The target is a Pseudorhodobacter protein of the polyketide cyclase / dehydrase and lipid transport family.

Target sequence: MKLTAKEDIEAPIAFVNAVLTDFETWERAAMRRGADVERTDRMPALGVGMEWKVAFTFRGKTRKLNIKLASMLAEQSLGFDVMSKPAEAVFGIEMAEMGPRRTRIVLTMELKPRTLAARLFLQSLKLAKAKVNRRFTLRLSQLCAGVEDRYRNREKV

Starting nanobody, numbered sequentially along the chain: QLQLVESGGGLVQPGGSLRLSCEASGFTIGNYAMGWYRQAPGKQRELVAFITIYGRTDYADSVKGRFTISRDNAKNTVYLQMNSLRPEDTAIYYCATTDGIINDLLNDEDYWGKGTPVTVSS

Modelled complex:
């Protein structure tokens, strides 16, 4: 199952890249959304090989997954490998400069089941794929609006 | 019959304190990340405080150091202790599950209470 969304941000690509790679802020944002997030690598600097353990509740049960930053090309792309017992995913963020103050973001998520139960669940989810993809796009738009607001309110130096 | 019921709101003078309670029925509160939200007139609803399933907490910058979220799993209840209240804390306060990105993609609704009003004025 593949989800995709795109949106333009009224901000320079360097600013957008800096926001998207501020992983500590994303860790706190995820916790505000009910996830328990912990860094599990010992890397001294930002880069490929960073890892997180994530716990969250879905349908009344605690679920766990691991996230690894698998690729990072400044002002171009971020790639994450997501692993859990029932499923794995590849999550990608692509950035493109559309102008000096306009950046296009494309999110992709590809889900692959690892168990029969997860396969059956994903098959049922495909019946609502348009709704799921619509919500995925809505969340991207909200994120992009937040980045635009942060850019507009930055200190000019 | 899944319910969240807030209580403990009211009128208080600036500098005063209130303790909000949120009792859950029909589900076990300890299995969910929980949040307190508020909505002031003419403003969007904002997250004020949250507590994760493992008990980690954080707060909006505007309330940090003044508000404390806690959970009593035996009573199936989440609390918000509000100290040093200011007029800008005036809002309707809501308790909700803070079910993350997955539930947003798959479900239309979190579980929300009806809210309890808090007014801070002289």
């Amino acid at each position: 199952m593949k989800l995709t969304a795109k949106e333009d941000i009224e901000a320079p690509i360097a600013f957008v890249n800096a926001v998207l790679t501020d992983f500590e802020t994303w860790e706190r944002a995820a916790m505000r959304r009910g996830a328990d997030v912990e860094r599990t690598d010992r890397m001294p600097a930002l880069g490929v090989g960073m890892e997180w353990k994530v716990a969250f509740t879905f349908r009344g049960k605690t679920r766990k997954l691991n996230i690894k930053l698998a690729s990072m090309l400044a002002e171009q792309s971020l790639g994450f490998d997501v692993m859990s017992k029932p499923a794995e995913a590849v999550f990608g963020i692509e950035m493109a400069e559309m102008g000096p103050r306009r950046t296009r973001i494309v999110l992709t998520m590809e889900l692959k089941p690892r168990t029969l139960a997860a396969r059956l669940f994903l098959q049922s989810l495909k019946l609502a794929k348009a709704k799921v993809n619509r919500r995925f796009t809505l969340r991207l738009s909200q994120l992009c609006a937040g980045v635009e607001d942060r850019y507009r309110n930055r200190e000019k130096v | 019959q899944l319910q969240l019921v807030e209580s403990g709101g009211g009128l208080v003078q600036p500098g005063g304190s209130l303790r909000l309670s949120c009792e859950a029925s029909g589900f076990t509160i300890g299995n969910y990340a929980m949040g307190w939200y508020r909505q002031a007139p003419g403003k969007q609803r904002e997250l004020v405080a949250f507590i994760t399933i493992y008990g980690r907490t954080d707060y909006a910058d505007s309330v940090k150091g003044r508000f404390t979220i806690s959970r009593d799993n035996a009573k199936n209840t989440v609390y918000l202790q509000m100290n040093s209240l200011r007029p800008e804390d005036t809002a309707i306060y809501y308790c909700a599950t803070t079910d993350g990105i997955i539930n947003d993609l798959l479900n239309d609704e979190d579980y929300w209470g009806k809210g309890t009003p808090v007014t801070v004025s002289s």

The structures and binding effects described here may be plausible, but all are computed and none is measured.

The first variant carries T98I, in the nanobody's CDR3, and the predicted effect is positive. The starting design cannot be placed reliably on the target, so there are no threonine contacts to compare. With isoleucine, a defined complex appears, in which the new side chain rests against the target's Arg33 and Gly34. Glycine leaves the backbone around it exposed, and a larger, nonpolar side chain may cover that patch better. This variant becomes the parent.

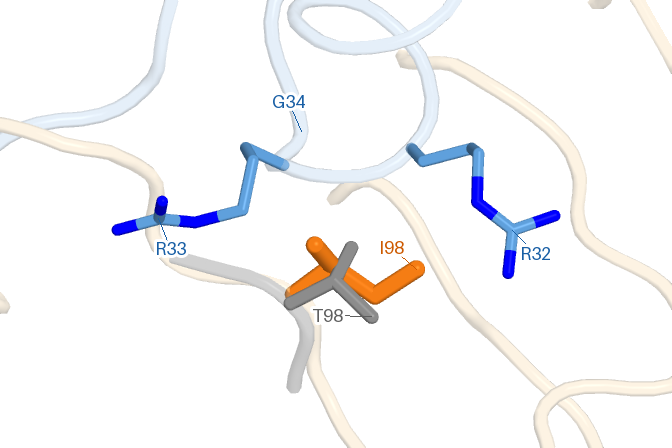
T98I, with the old side chain in gray, the new one in orange and target residues Arg32, Arg33 and Gly34 in blue. In every panel, a dashed line is a polar contact in that particular model; the text follows the consensus of the predictions, so the two can differ.

Further along CDR3, N103D brings a large predicted loss. In the parent, Asn103 forms a hydrogen bond to the backbone of the target's Thr57, while the aspartate variant has no dependable binding position. The two side chains are nearly the same shape, but aspartate carries a charge and lacks the amide that donates hydrogen bonds. Either difference could spoil the backbone contact. The parent keeps Asn103.

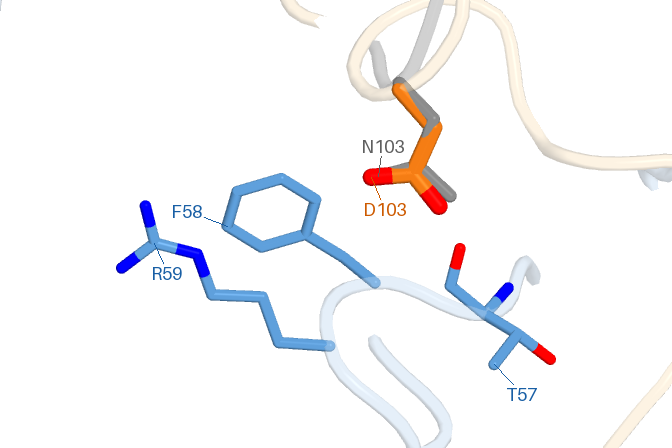
N103D beside the target's Thr57, Phe58 and Arg59.

Y54A, in CDR2, is expected to hurt badly. Tyr54 lies against the target's Asp36 and Ala55, and its backbone also hydrogen-bonds to Asp36. Once it is trimmed to alanine, the model no longer settles on a complex. Alanine could in principle make the same backbone bond, which suggests that the missing ring, and the surface it covered, is what matters. The tyrosine stays.

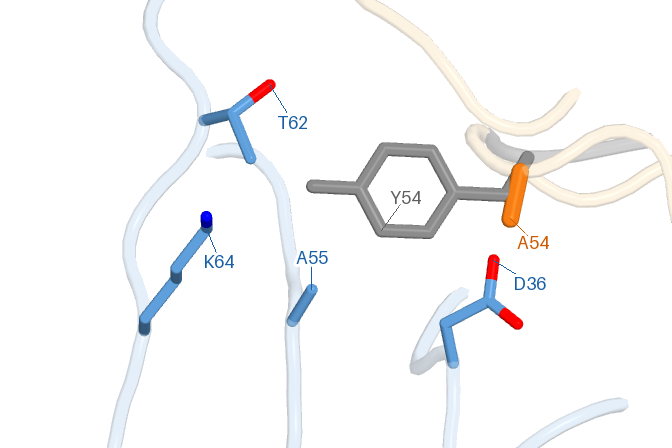
Y54A with target residues Asp36, Ala55, Thr62 and Lys64.

The CDR1 mutation A33D is far inferior to the parent by the score. The small methyl group of Ala33 fits against the target's Gly34, and with aspartate in its place the nanobody's position becomes uncertain. A carboxylate here would probably have to shed water and sit near the target's own negatively charged Asp36, both of which are costly. The mutation is dropped.

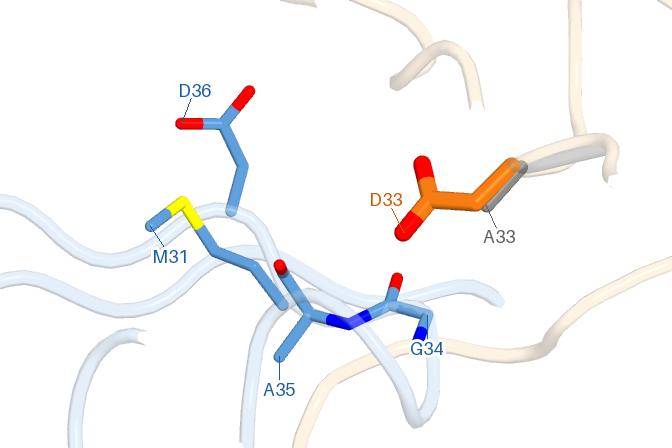
A33D overlaid on the parent's pose, near the target's Met31, Gly34, Ala35 and Asp36.

Back in CDR2, the predicted effect of T52H is strongly negative. The parent's Thr52 hydrogen-bonds to the target's Asp36, whereas the histidine variant yields no trustworthy complex. Histidine can form hydrogen bonds too, but its ring is bulkier and holds its polar atoms farther from the backbone, so it may be unable to meet the aspartate as threonine does.

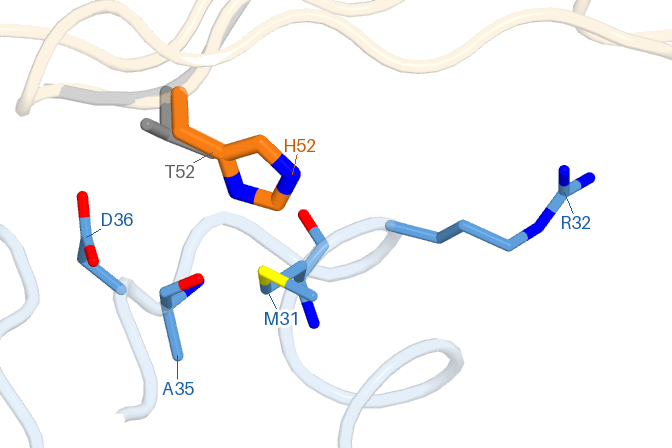
T52H laid onto the parent's pose, with target residues Met31, Arg32, Ala35 and Asp36.

T52I, at the same position, also gives a large predicted loss, and again the docking is unresolved. This comparison is more informative, because isoleucine branches the way threonine does and is only modestly larger. It has no hydroxyl to offer the target's Asp36, which points to the hydrogen bond as important, although the added bulk could contribute.

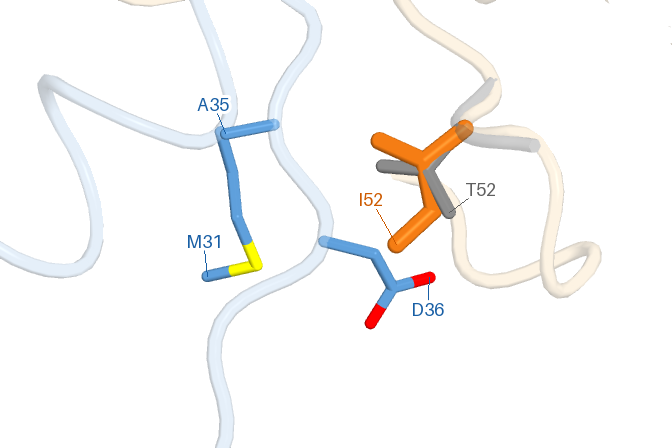
T52I superimposed on the parent's pose, next to the target's Met31, Ala35 and Asp36.

With T52Y, the variant is once more far inferior by the score. Tyrosine has a hydroxyl, but at the far end of a large ring, and no convincing arrangement emerges to replace threonine's bond to the target's Asp36. Together, the three substitutions suggest that this site needs a side chain that is both small and able to hydrogen-bond. Thr52 is retained.

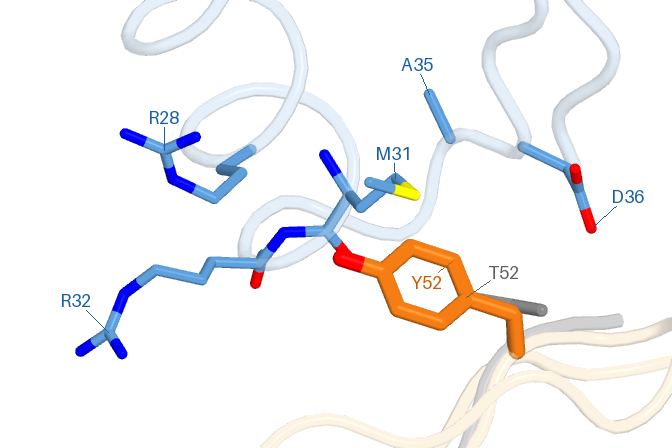
T52Y placed on the parent's pose, among target residues Arg28, Met31, Arg32, Ala35 and Asp36.

A steep predicted loss follows from Y32Q, in CDR1. Tyr32 leans on the target's Thr57 in the parent, and the glutamine variant cannot be positioned with any certainty. A flexible, polar chain is probably a poor substitute for a broad, rigid ring against this strand of the target. The parent is unchanged.

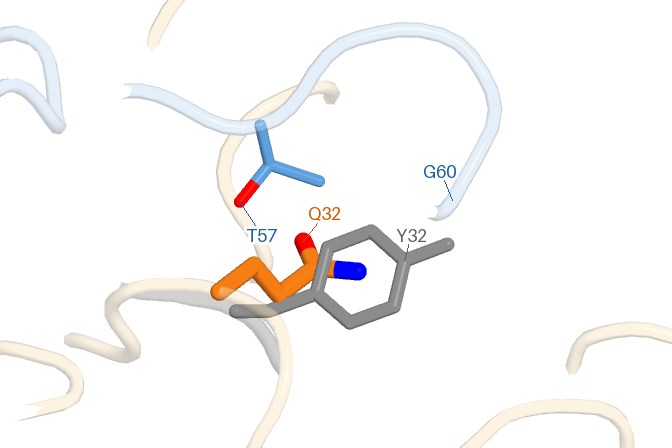
Y32Q overlaid on the parent's pose, with the target's Thr57 and Gly60.

N107G, in CDR3, is expected to help. Asn107 makes no consistent contact with the target, and the glycine only grazes the target's Arg135, so the contacts do little to explain the gain. Glycine can adopt backbone angles that are difficult for most residues, and it may let the loop settle more comfortably. The new parent carries T98I and N107G.

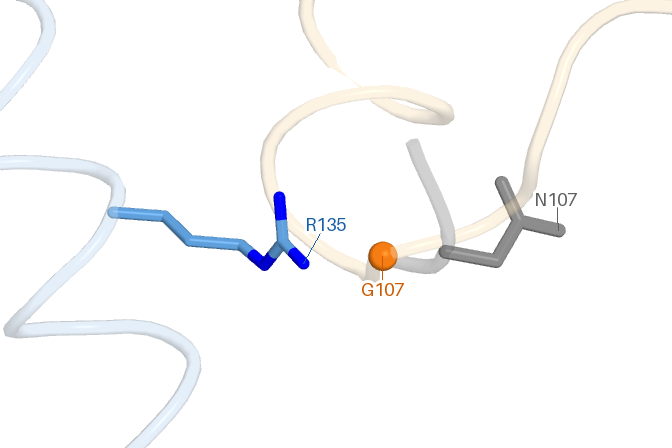
N107G near the target's Arg135.

N103D is now made on this updated parent, and its predicted effect is again strongly negative. As before, Asn103 bonds to the backbone of the target's Thr57, and aspartate leaves the complex undefined. The glycine four residues along does not make the swap tolerable, and the same result in two backgrounds strengthens the case for keeping the amide.

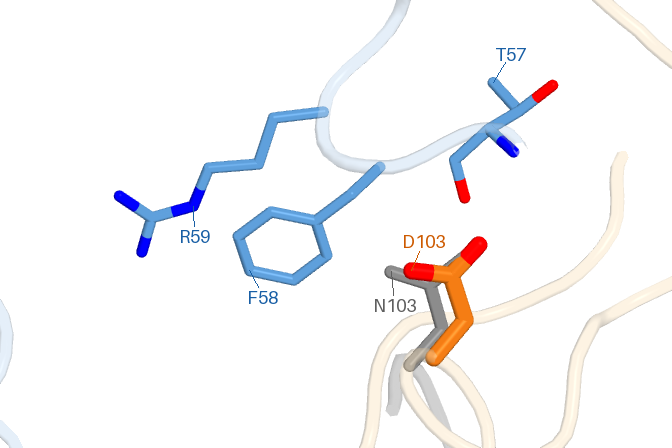
N103D in the updated parent, with target residues Thr57, Phe58 and Arg59.

Replacing the new glycine through G107T produces a predicted loss. Both residues merely brush the target's Arg135, so the difference may lie in the shape of the loop. Threonine's branched side chain restricts the backbone, and a need for flexibility would fit glycine's advantage over both threonine and asparagine. Gly107 remains.

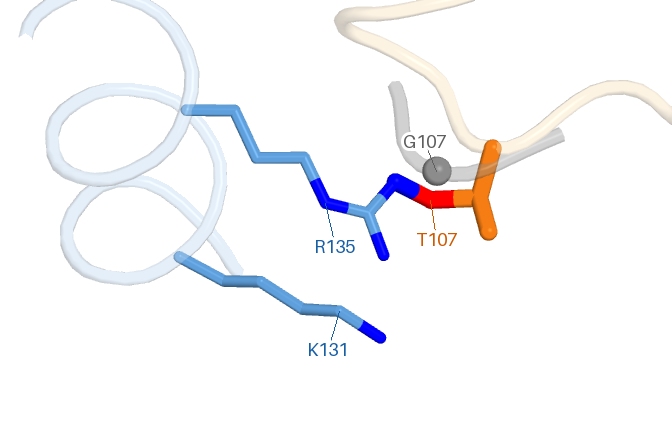
G107T alongside the target's Lys131 and Arg135.

Next door in CDR3, D108Q is superior to the parent by the score. Asp108 forms a salt bridge with the target's Arg59, and glutamine gives that up without finding a lasting partner. Elsewhere, the nanobody's Ile53 gains a contact with the target's Ala55, while its Asp104 stops packing against the target's Arg139. These changes offer no clear explanation, though they hint at a small shift across the interface. A modelled salt bridge is evidently not always worth preserving. D108Q joins T98I and N107G in the parent.

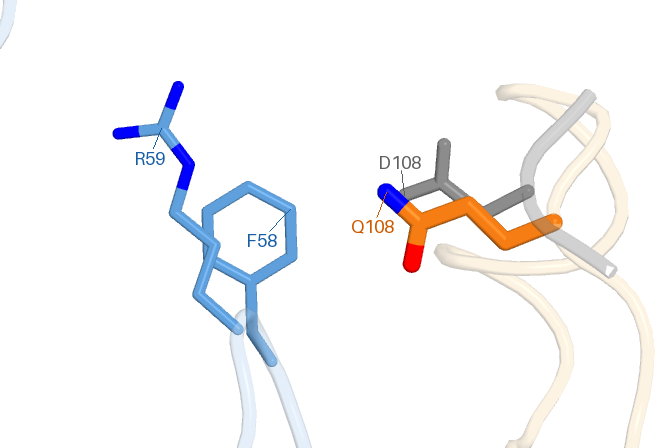
D108Q with target residues Phe58 and Arg59.

In CDR1, G30L is predicted to be about neutral. Gly30 has only a glancing contact with the target's Thr62, and leucine establishes no regular contact at all. The nanobody's Ile53 also loses its contact with the target's Ala55, at no apparent cost. A bigger hydrophobic side chain seems to add little when it has nothing to rest on, and the mutation is not carried forward.

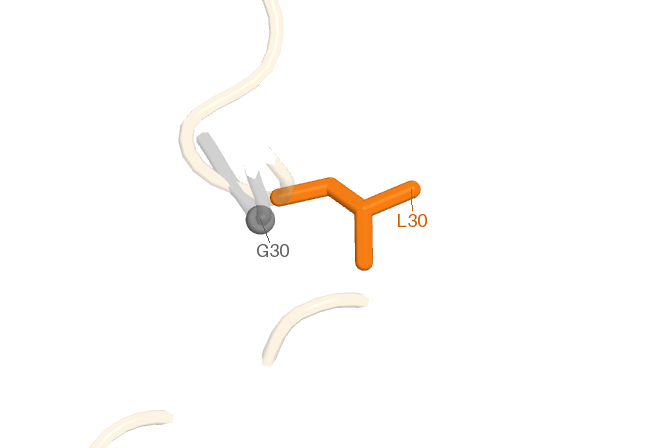
G30L, with no target residue close enough to be drawn.

A33P, in the same loop, is expected to hurt. Proline sits against the target's Gly34 just as alanine does, but hydrogen bonds disappear elsewhere. The nanobody's Asn31 loses its bonds to the target's Thr62 and Gly60 backbone, and Gly100 in CDR3 loses its backbone bond to the target's Arg33. Proline's rigid ring may distort CDR1 and nudge the neighboring loop. Alanine, which fares better here than either proline or aspartate, is kept.

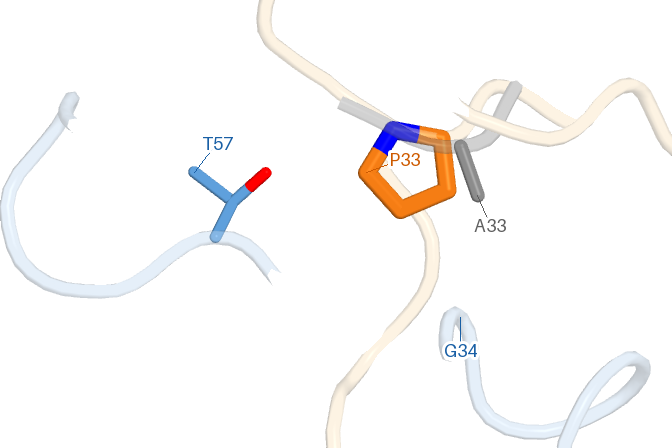
A33P next to the target's Gly34 and Thr57.

The CDR3 mutation D99N delivers a large predicted gain. Aspartate and asparagine both make only marginal contact with the target's Arg33 and Thr57, and what changes is two residues along, where the nanobody's Ile101 now packs against the target's Arg139. The local contacts do not account for so large an effect. Perhaps a charge with no salt-bridge partner is costly this close to the interface, or the neutral amide favors a better loop shape. D99N is added to the parent.

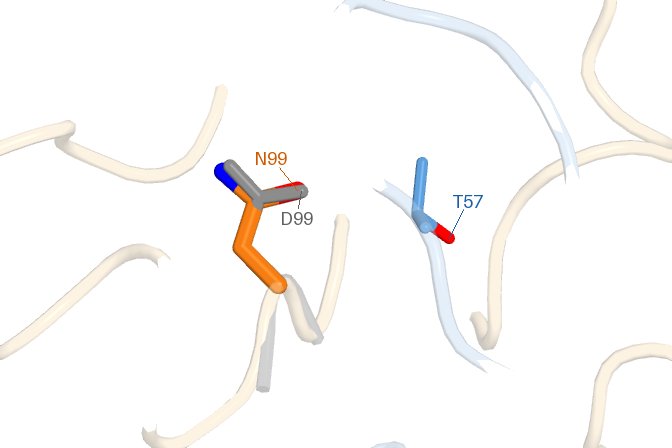
D99N beside the target's Thr57.

At the adjacent position, G100A has a strongly negative predicted effect. Alanine preserves glycine's backbone-to-backbone hydrogen bond with the target's Arg33 and even adds a contact with the target's Phe56. Over in CDR1, however, Asn31 loses both its packing against the target's Lys61 and its hydrogen bond to the target's Thr62. The extra methyl group may act as a wedge where the two backbones meet, creating one contact at the expense of others. Gly100 stays.

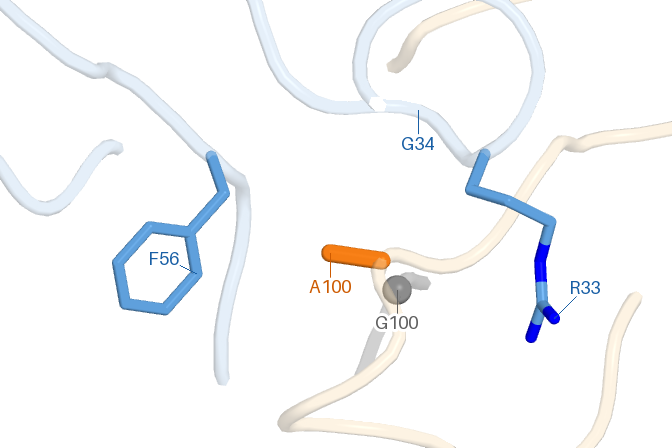
G100A among target residues Arg33, Gly34 and Phe56.

The best design of the series combines T98I, D99N, N107G and D108Q, all in CDR3. It is far superior to the starting nanobody by the score, and its interface is predicted with confidence.

Final sequence: QLQLVESGGGLVQPGGSLRLSCEASGFTIGNYAMGWYRQAPGKQRELVAFITIYGRTDYADSVKGRFTISRDNAKNTVYLQMNSLRPEDTAIYYCATINGIINDLLGQEDYWGKGTPVTVSS

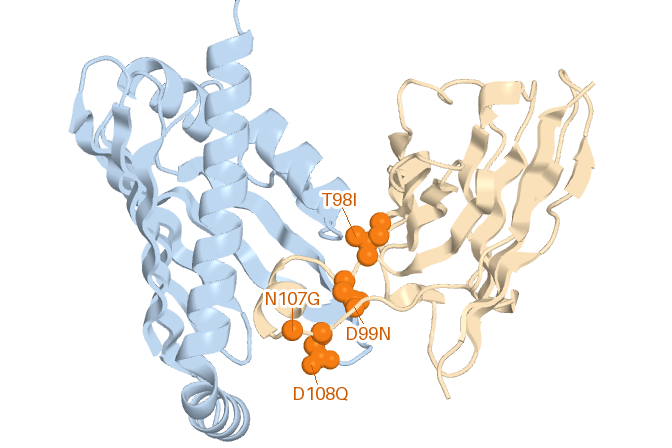
The whole final complex, with the target in pale blue, the nanobody in pale orange and the side chains that differ from the start as orange spheres.

The predictions favor a binder that fits closely around the target's stretch from Met31 to Val37. On the nanobody, that means a nonpolar Ile98 and a small Ala33 over the target's Gly34, and a glycine at position 100 where the backbones meet. The target's Asp36 is a polar anchor, taking hydrogen bonds from the nanobody's Thr52 and the backbone of Tyr54, along with a salt bridge from its Arg56. The nanobody's Leu47 and Phe50 add packing against the target's Arg32.

Along the target's Ala55 to Thr62, the predictions favor aromatic rings at nanobody positions 32 and 54, a neutral amide at 103, and intact hydrogen bonds from Asn31. In the final model, the nanobody's Ile53, Ile102, Leu105 and Leu106 together cover hydrophobic target residues including Phe56, Phe58, Leu125 and Phe136, while its Ile101 and Asp104 engage the target's Arg139. No variant tests those six positions directly.

Where CDR3 makes little contact, the preferred residues are a flexible glycine at 107 and neutral amides in place of aspartate at 99 and 108. The changes to avoid, by these predictions, are aspartate at 33 or 103, proline at 33, extra bulk at 52 or 100, and loss of the ring at 32 or 54.